# A minibinder against ribosomal protein eS24

The starting design is a 92-residue minibinder with four helices, which sits on its target mainly through helices 1 and 3. That target is small ribosomal subunit protein eS24 from Methanococcus maripaludis.

Target sequence: MDISIISDRNNPLLQRREIKFTVSFDAATPSIKDVKMKLVAVLNANKQVLVVDTLDQIFGKLEAEGYAKIYNDEKAMATIETKSVLEKNKIEEEAEAEVAEE

Starting binder: NFFEGKKFENIFEMIEFFRKIFRELRRRLGLSDREMMRLFIRIVFYSLRRMGYSREEAEEYALIAVRNILGEELGIKAEEVEKAFRKFVAQQ

Computed backbone of the complex, before any changes:
Amino acid sequence: MDISIISDRNNPLLQRREIKFTVSFDAATPSIKDVKMKLVAVLNANKQVLVVDTLDQIFGKLEAEGYAKIYNDEKAMATIETKSVLEKNKIEEEAEAEVAEE
Amino acid sequence: NFFEGKKFENIFEMIEFFRKIFRELRRRLGLSDREMMRLFIRIVFYSLRRMGYSREEAEEYALIAVRNILGEELGIKAEEVEKAFRKFVAQQ
Repeated sequence: MDISIISDRNNPLLQRREIKFTVSFDAATPSIKDVKMKLVAVLNANKQVLVVDTLDQIFGKLEAEGYAKIYNDEKAMATIETKSVLEKNKIEEEAEAEVAEE
Repeated sequence: NFFEGKKFENIFEMIEFFRKIFRELRRRLGLSDREMMRLFIRIVFYSLRRMGYSREEAEEYALIAVRNILGEELGIKAEEVEKAFRKFVAQQ
């Protein structure tokens, strides 16, 4: 799985970086969480403040177009981001804790 | 005109600006929580538009502001505020 950054813009009002990217893959389409962890590594980002908003597969290709956000801190992320996006971006450790509580 | 040429430096500044307006309106008007929600949604959206934010920006920023303020000041669940906001935007 290879990521190419299309744009990386700072949004001071929303206290975040706005990342447009493409991902290419060899087999099955990667999950939101797989792409998130790759972006964390590629951008040397804090996984707790990076969210992948959308990931749209390009028709007929082993490629997808994506949009991600890197917040300045968890407070900004919690204030601005919707529950839906936050839920899609929960990583394995957070997901295991949530299941145990149920 | 408080709105002319002014843009917020960050989202928390924006939220506190509108919270003060919310509290003054609530004190002056004596409306029910739902009436306040509907009124405040309109005020925040159109204030941002008058300040020069695009329609798309105003939709995003107003929702963030009203969701946080109405949740904290009136205890209205985020999902309910979002539903009311989407209904308002659809009518514009």

On binder helix 1, Ile11 makes a backbone-to-backbone hydrogen bond with target Leu13 and rests against target Leu14 and Ile80. Its neighbour Phe12 lies across target Gln15, Lys75, Ala76 and Thr79.

On helix 3, Tyr61 covers target Leu13 and Leu14, Ile64 meets target Ile80, and Glu60 forms a salt bridge with target Arg16. Arg67 hydrogen-bonds to the target backbone at Thr79 and Ile80, as does Asn68 at Thr79. From helix 4, Glu79 pairs with target Lys83.

All structures here are computed, and every statement about binding is a prediction from a modelled interface, not a measurement. Each mutant is built on and compared with the best design so far, called the template. Residues belong to the binder unless marked as the target's.

## The opening loop and the supporting helices

The mutant E9A+K20N+A58S+E82Q is a better predicted binder and becomes the template. Ala9 only grazes target Pro12 and Leu13, as the glutamate did, while Gln82 now brushes target Thr82. Positions 20 and 58 stay off the interface. Unedited Tyr53 comes to rest on target Leu13, so extra cover for that hydrophobic side chain may help, though no single edit can be credited.

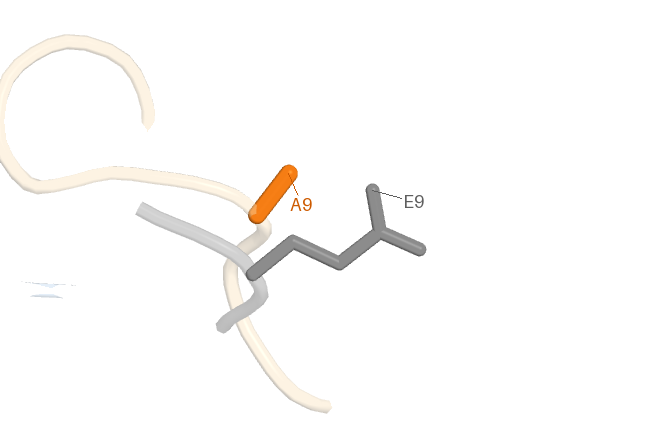
Position 9 in E9A, with the old side chain gray and the new one orange; target residues, blue in close-ups, are too distant to appear here. The close-ups each come from a single predicted structure, whose polar contacts are dashed; the discussion ignores those that don't recur across predictions.

With N1S+S47G+R50E, the ranking is essentially unchanged and the template stays. None of these positions engages the target before or after. Tyr53 loses its contact with target Leu13, which suggests that this contact is dispensable.

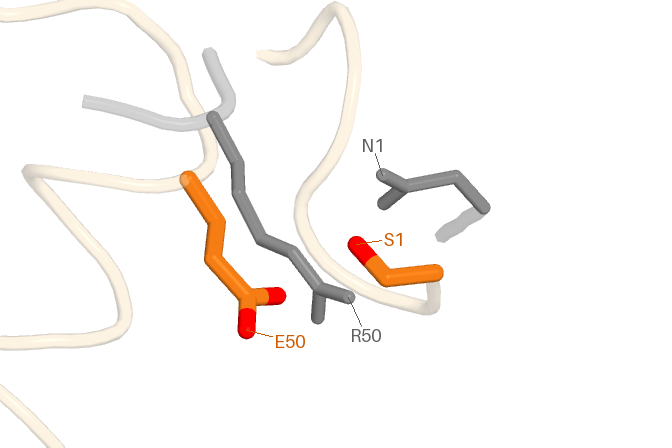
The N1S and R50E edits in close-up.

E4A+V66A ranks lower and is dropped. Neither site has a lasting contact with the target, but Asn10 no longer lies against target Gln15. A shift in the opening loop is one possible cause.

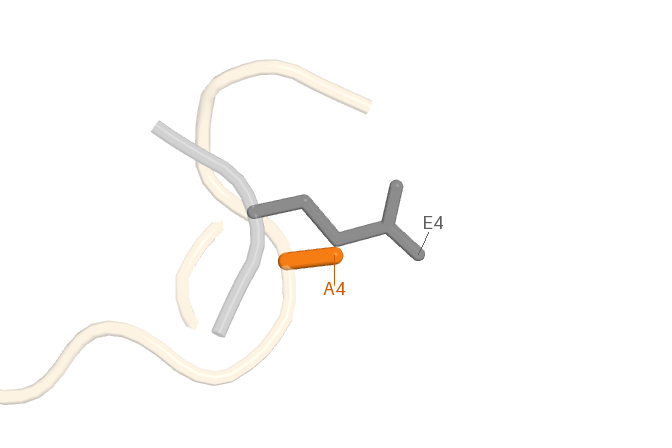
The side chains exchanged in E4A.

For Y46L+L63S+F85H, the modelled interaction gets stronger, and all three edits enter the template. They lie outside the interface, yet Ile11 now also presses against target Leu13, while Arg67 gives up its hydrogen bond to target Thr79. Smaller side chains in the supporting helices may let the binding face settle differently.

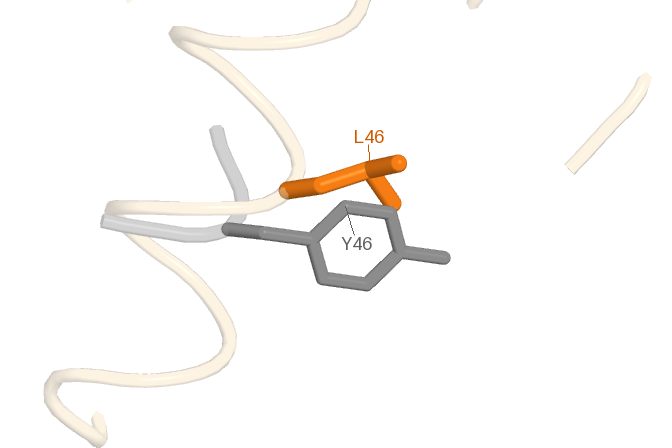
Binder position 46 before and after Y46L.

## Around the target's leucine loop and Thr82

N10M+I11F+E60Q+I64V is a far poorer predicted binder and is discarded. It cannot be placed reliably on the target, so only the old contacts offer clues. Phenylalanine may be too bulky where Ile11 fits among target Leu13, Leu14 and Ile80. Glutamine lacks the charge that pairs with target Arg16, and valine has less reach toward target Ile80. Any of these could contribute.

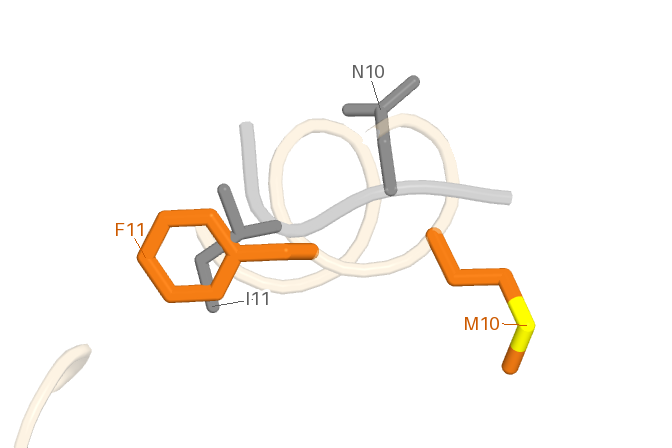
I11F and N10M, with the old binder laid onto the new pose.

The combination A65V+Q82E+H85F is predicted to be neutral and is not kept. Restoring Glu82 removes a faint contact with target Thr82, and positions 65 and 85 remain clear of the target. Met14 gains a contact with target Leu13, without a net benefit in this combination.

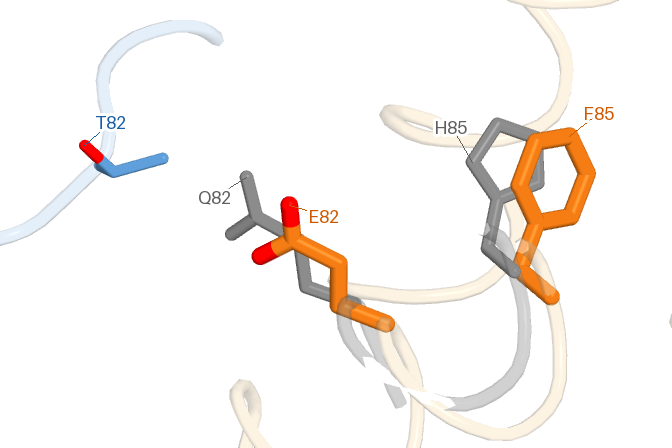
Q82E and H85F, shown with target Thr82.

N10E+E60D is expected to be a much weaker binder, so the template stands. No dependable binding arrangement emerges. Aspartate keeps the charge of Glu60 but is one methylene shorter, and may not reach target Arg16 well. The other edit puts a charge where Asn10 skims target Leu13 and Gln15, so it could equally be responsible.

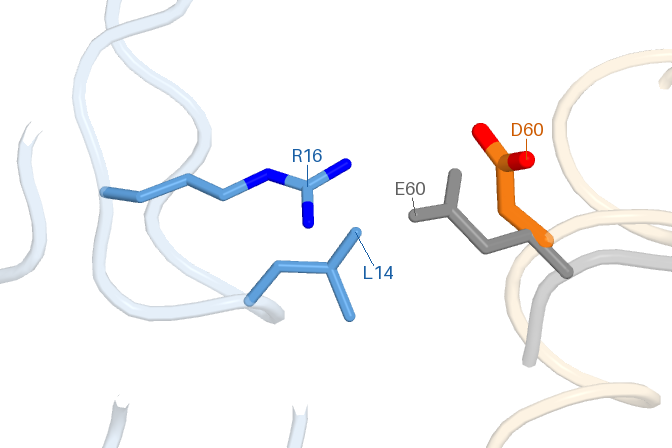
E60D beside target Leu14 and Arg16.

S63A+Q82E ranks level with the template and is set aside. Position 63 stays out of contact, and position 82 still grazes target Thr82. Arg67 regains its hydrogen bond to target Thr79, and Glu79 its salt bridge with target Lys83. These polar links may add little because water competes for the same groups.

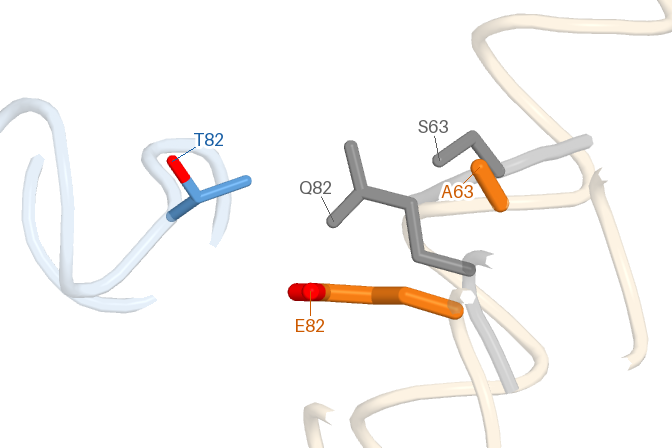
Q82E and S63A, with target Thr82 drawn.

With R50K+V66L+Q82E, the modelled interaction gets weaker, and the edits are dropped. Position 82 loses its light touch on target Thr82, and Tyr53 leaves target Leu13, but both losses also occur in neutral mutants. Positions 50 and 66 do not engage the target, so the contacts leave this decline unexplained.

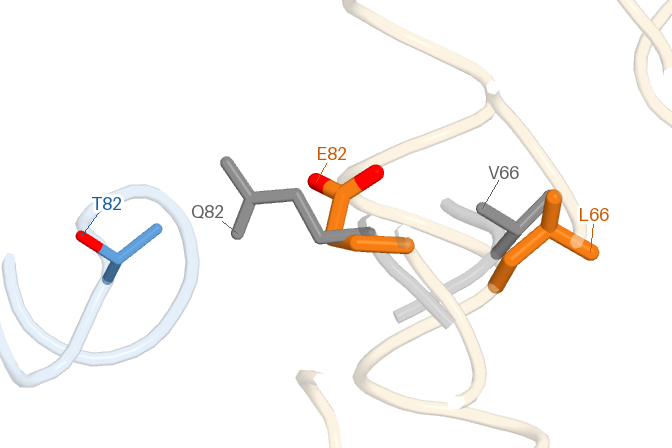
Q82E and V66L, together with target Thr82.

F8L+I11M+F12N+Y61N is predicted to be strongly deleterious and goes no further. Its position on the target is uncertain. Three aromatic rings disappear together, including that of Tyr61 over target Leu13 and Leu14, while flexible methionine replaces branched Ile11. Loss of hydrophobic cover for the leucine loop is a plausible explanation, though the edits cannot be separated.

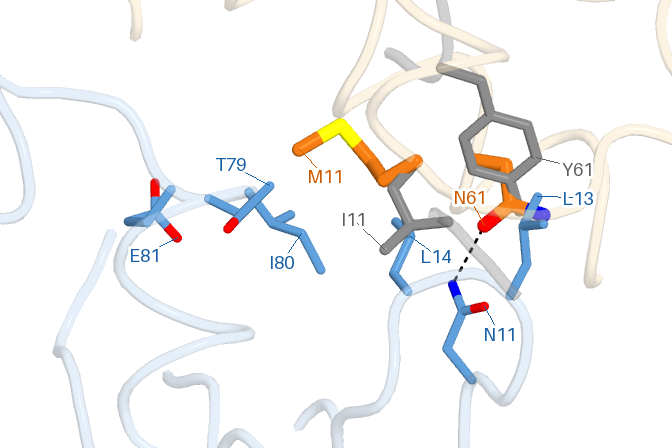
I11M and Y61N among target Asn11, Leu13, Leu14, Thr79, Ile80 and Glu81.

## Helix 1 and the framework around it

K7Q+A65V ranks higher and becomes the template. Neither residue contacts the target directly, but Met14 settles against target Leu13 as Tyr53 leaves it. The Met14 contact also appears in the earlier mutant containing A65V, suggesting that valine encourages it. That mutant is neutral, however, so the gain cannot be assigned to Val65 alone.

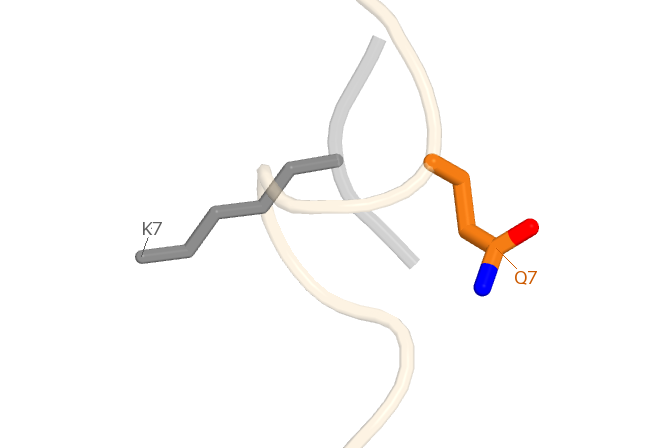
A close view of K7Q.

The pair F40L+A78S gives a far poorer predicted binder and is rejected. Neither original residue holds the target, yet the mutant has no reliable docking position. The contacts do not explain this; Phe40 or Ala78 may support the fold that presents the binding face.

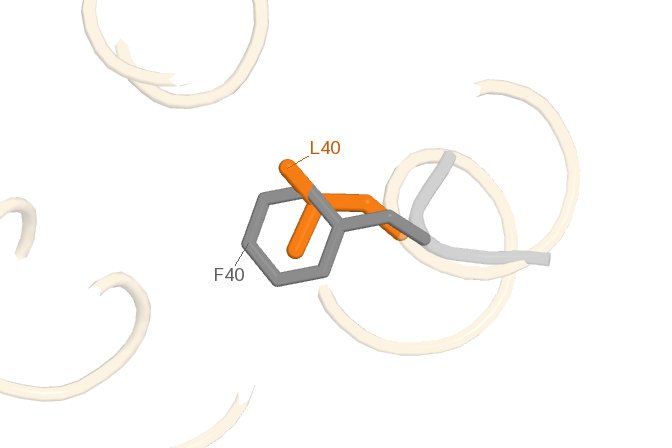
F40L, with the old binder superimposed on the new pose.

F12N+V66A+Q82E leaves predicted binding about the same, and the template is retained. Phe12 lies against target Gln15, Lys75 and Thr79, whereas the smaller, polar Asn12 only brushes target Gln15 and Thr79. Arg67 picks up a contact with target Thr82, which might compensate. The ring therefore looks replaceable, and neither F12N nor V66A is necessarily the cause of the earlier declines.

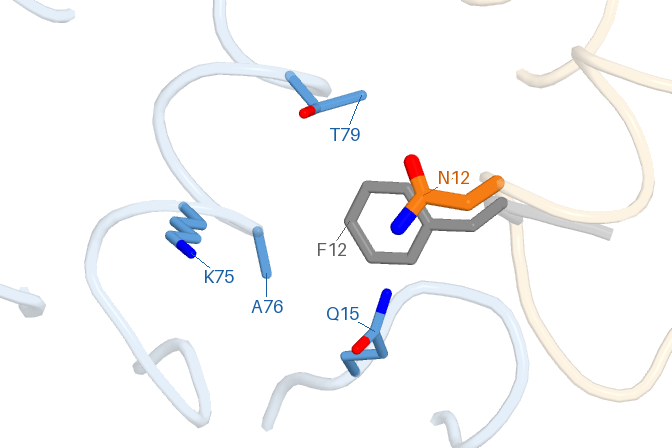
F12N facing target Gln15, Lys75, Ala76 and Thr79.

A9E+L46R+E72P is predicted to be neutral and is not carried forward. Glu9 skims target Pro12 and Leu13 just as alanine does, and the other sites are off the interface. Asn10 and Phe12 both lose contact with target Gln15, while Arg67 meets target Thr82. This suggests that covering target Gln15 is a secondary matter.

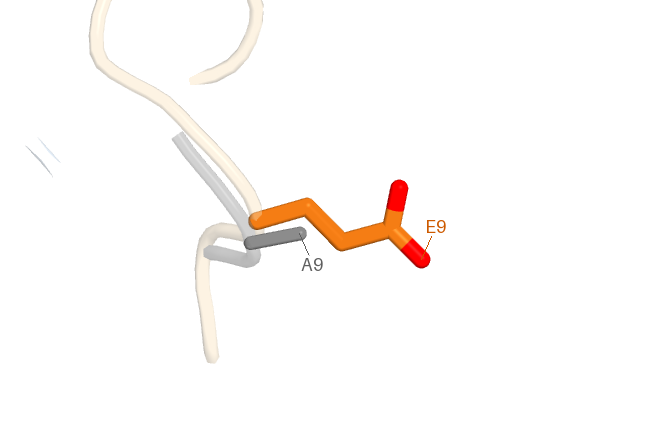
The old and new side chains of A9E.

For M14I+E72K+K77S+V89I, the modelled interaction holds steady, leaving the template in place. Ile14 rests on target Leu13 as methionine does, consistent with either hydrophobic side chain serving there. The other edited sites stay clear of the target. Ile64 and Asn68 add contacts with target Thr79, to no evident advantage.

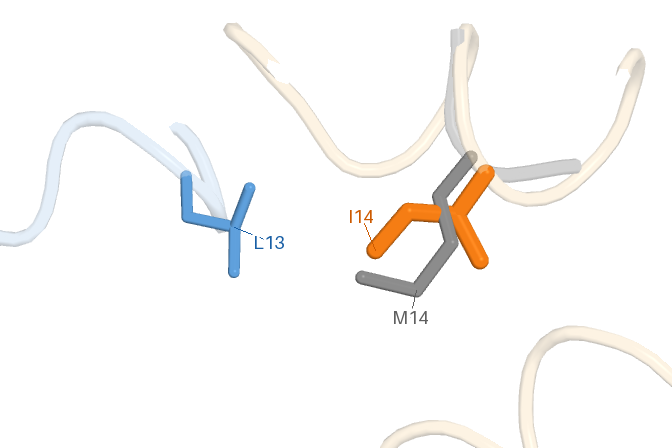
M14I next to target Leu13.

## The face toward target Ile80 and the helices behind it

F8Y+N10H+E60Y+R67L ranks far lower and is discarded. Its placement is too uncertain to read new contacts. Tyrosine cannot reproduce the salt bridge from Glu60 to target Arg16, and a leucine side chain cannot donate the hydrogen bond that Arg67 gives to the backbone of target Ile80. Those losses are plausible causes, although the loop edits may contribute.

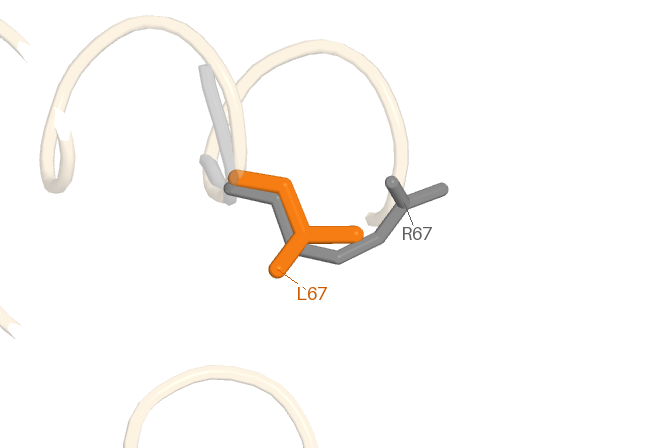
R67L, with the old binder overlaid on the new pose.

With I15N+I64Y+R67T+N68Y, the design is expected to be a much weaker binder, and the template stays. No trustworthy pose is found. Large tyrosines replace Ile64, which fits against target Ile80, and Asn68, which bonds to the backbone of target Thr79. Threonine is probably too short to stand in for Arg67. Both crowding and lost hydrogen bonds could be involved.

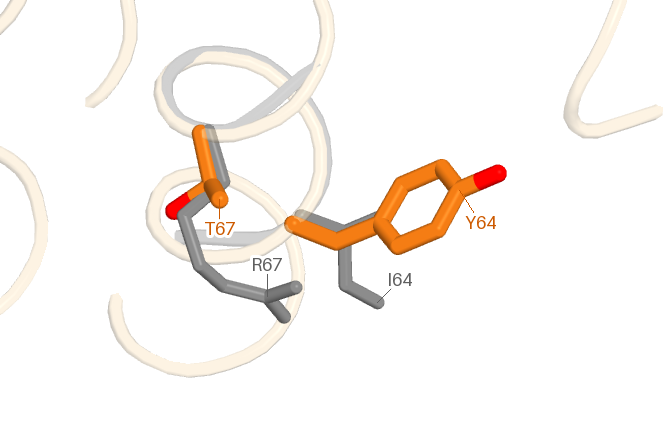
R67T and I64Y, with the old binder aligned to the new pose.

D33P+I41V makes no appreciable difference to predicted binding and is not adopted. Both positions are on helix 2, without lasting target contacts in either form, and the interface contacts are unchanged.

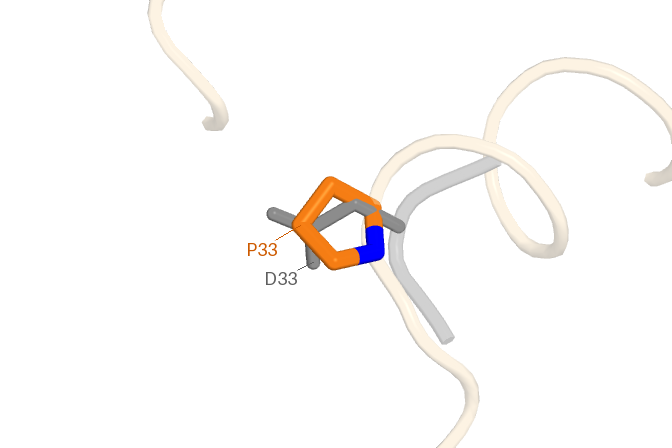
Binder position 33 in D33P.

I64L+R67F is predicted to be strongly deleterious and is not kept. The complex has no well-defined arrangement. Leucine preserves the hydrophobicity of Ile64 but branches differently, which may spoil the fit to target Ile80. Phenylalanine removes both the charge and the side-chain hydrogen bonding of Arg67. Either edit, or both, could account for the fall.

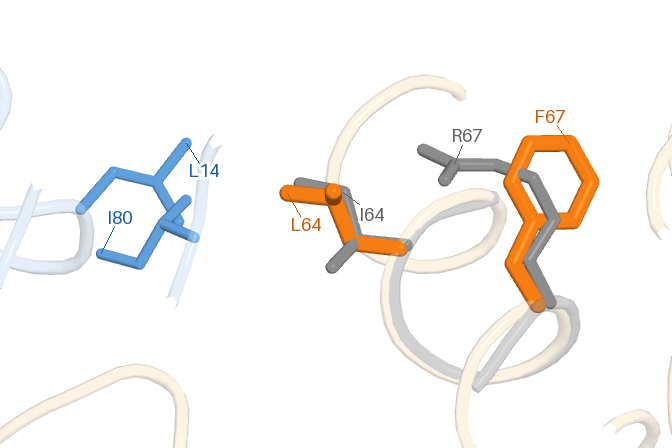
I64L and R67F with target Leu14 and Ile80, the old binder laid onto the new pose.

## The interface as a whole

The best design overall is the template that carries K7Q+E9A+K20N+Y46L+A58S+L63S+A65V+E82Q+F85H. It is a far better predicted binder than the start, and its interface is modelled with moderate confidence.

Final binder: NFFEGKQFANIFEMIEFFRNIFRELRRRLGLSDREMMRLFIRIVFLSLRRMGYSREESEEYASIVVRNILGEELGIKAEEVQKAHRKFVAQQ

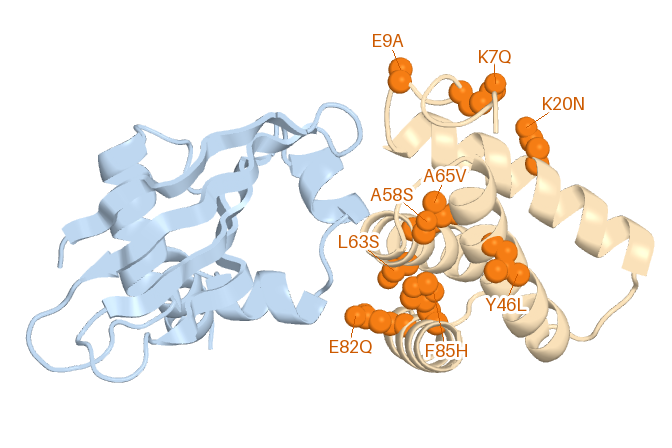
The final complex, with the target pale blue, the binder pale orange and side chains that differ from the start as orange spheres.

The predictions favor a binder that covers target Leu13, Leu14 and Ile80 with well-fitted hydrophobic side chains. Here that means branched Ile11, with its backbone hydrogen bond to target Leu13, along with aromatic Tyr61, branched Ile64, and methionine or isoleucine at 14. Around that patch, they favor glutamate at 60 for target Arg16, and the hydrogen-bond donors Arg67 and Asn68 for the target backbone at Ile80 and Thr79. Position 12 appears more forgiving. All these preferences are inferred from grouped edits.

The predicted gains come from edits at the rim or away from the interface, each time with a new contact on target Leu13. The changes to avoid are those that alter shape, reach or charge at 11, 60, 61, 64, 67 and 68, since every mutant touching those positions ranks far lower, even when some substitutions look conservative. The predictions also favor keeping Phe40 and Ala78, although neither is part of the binding face.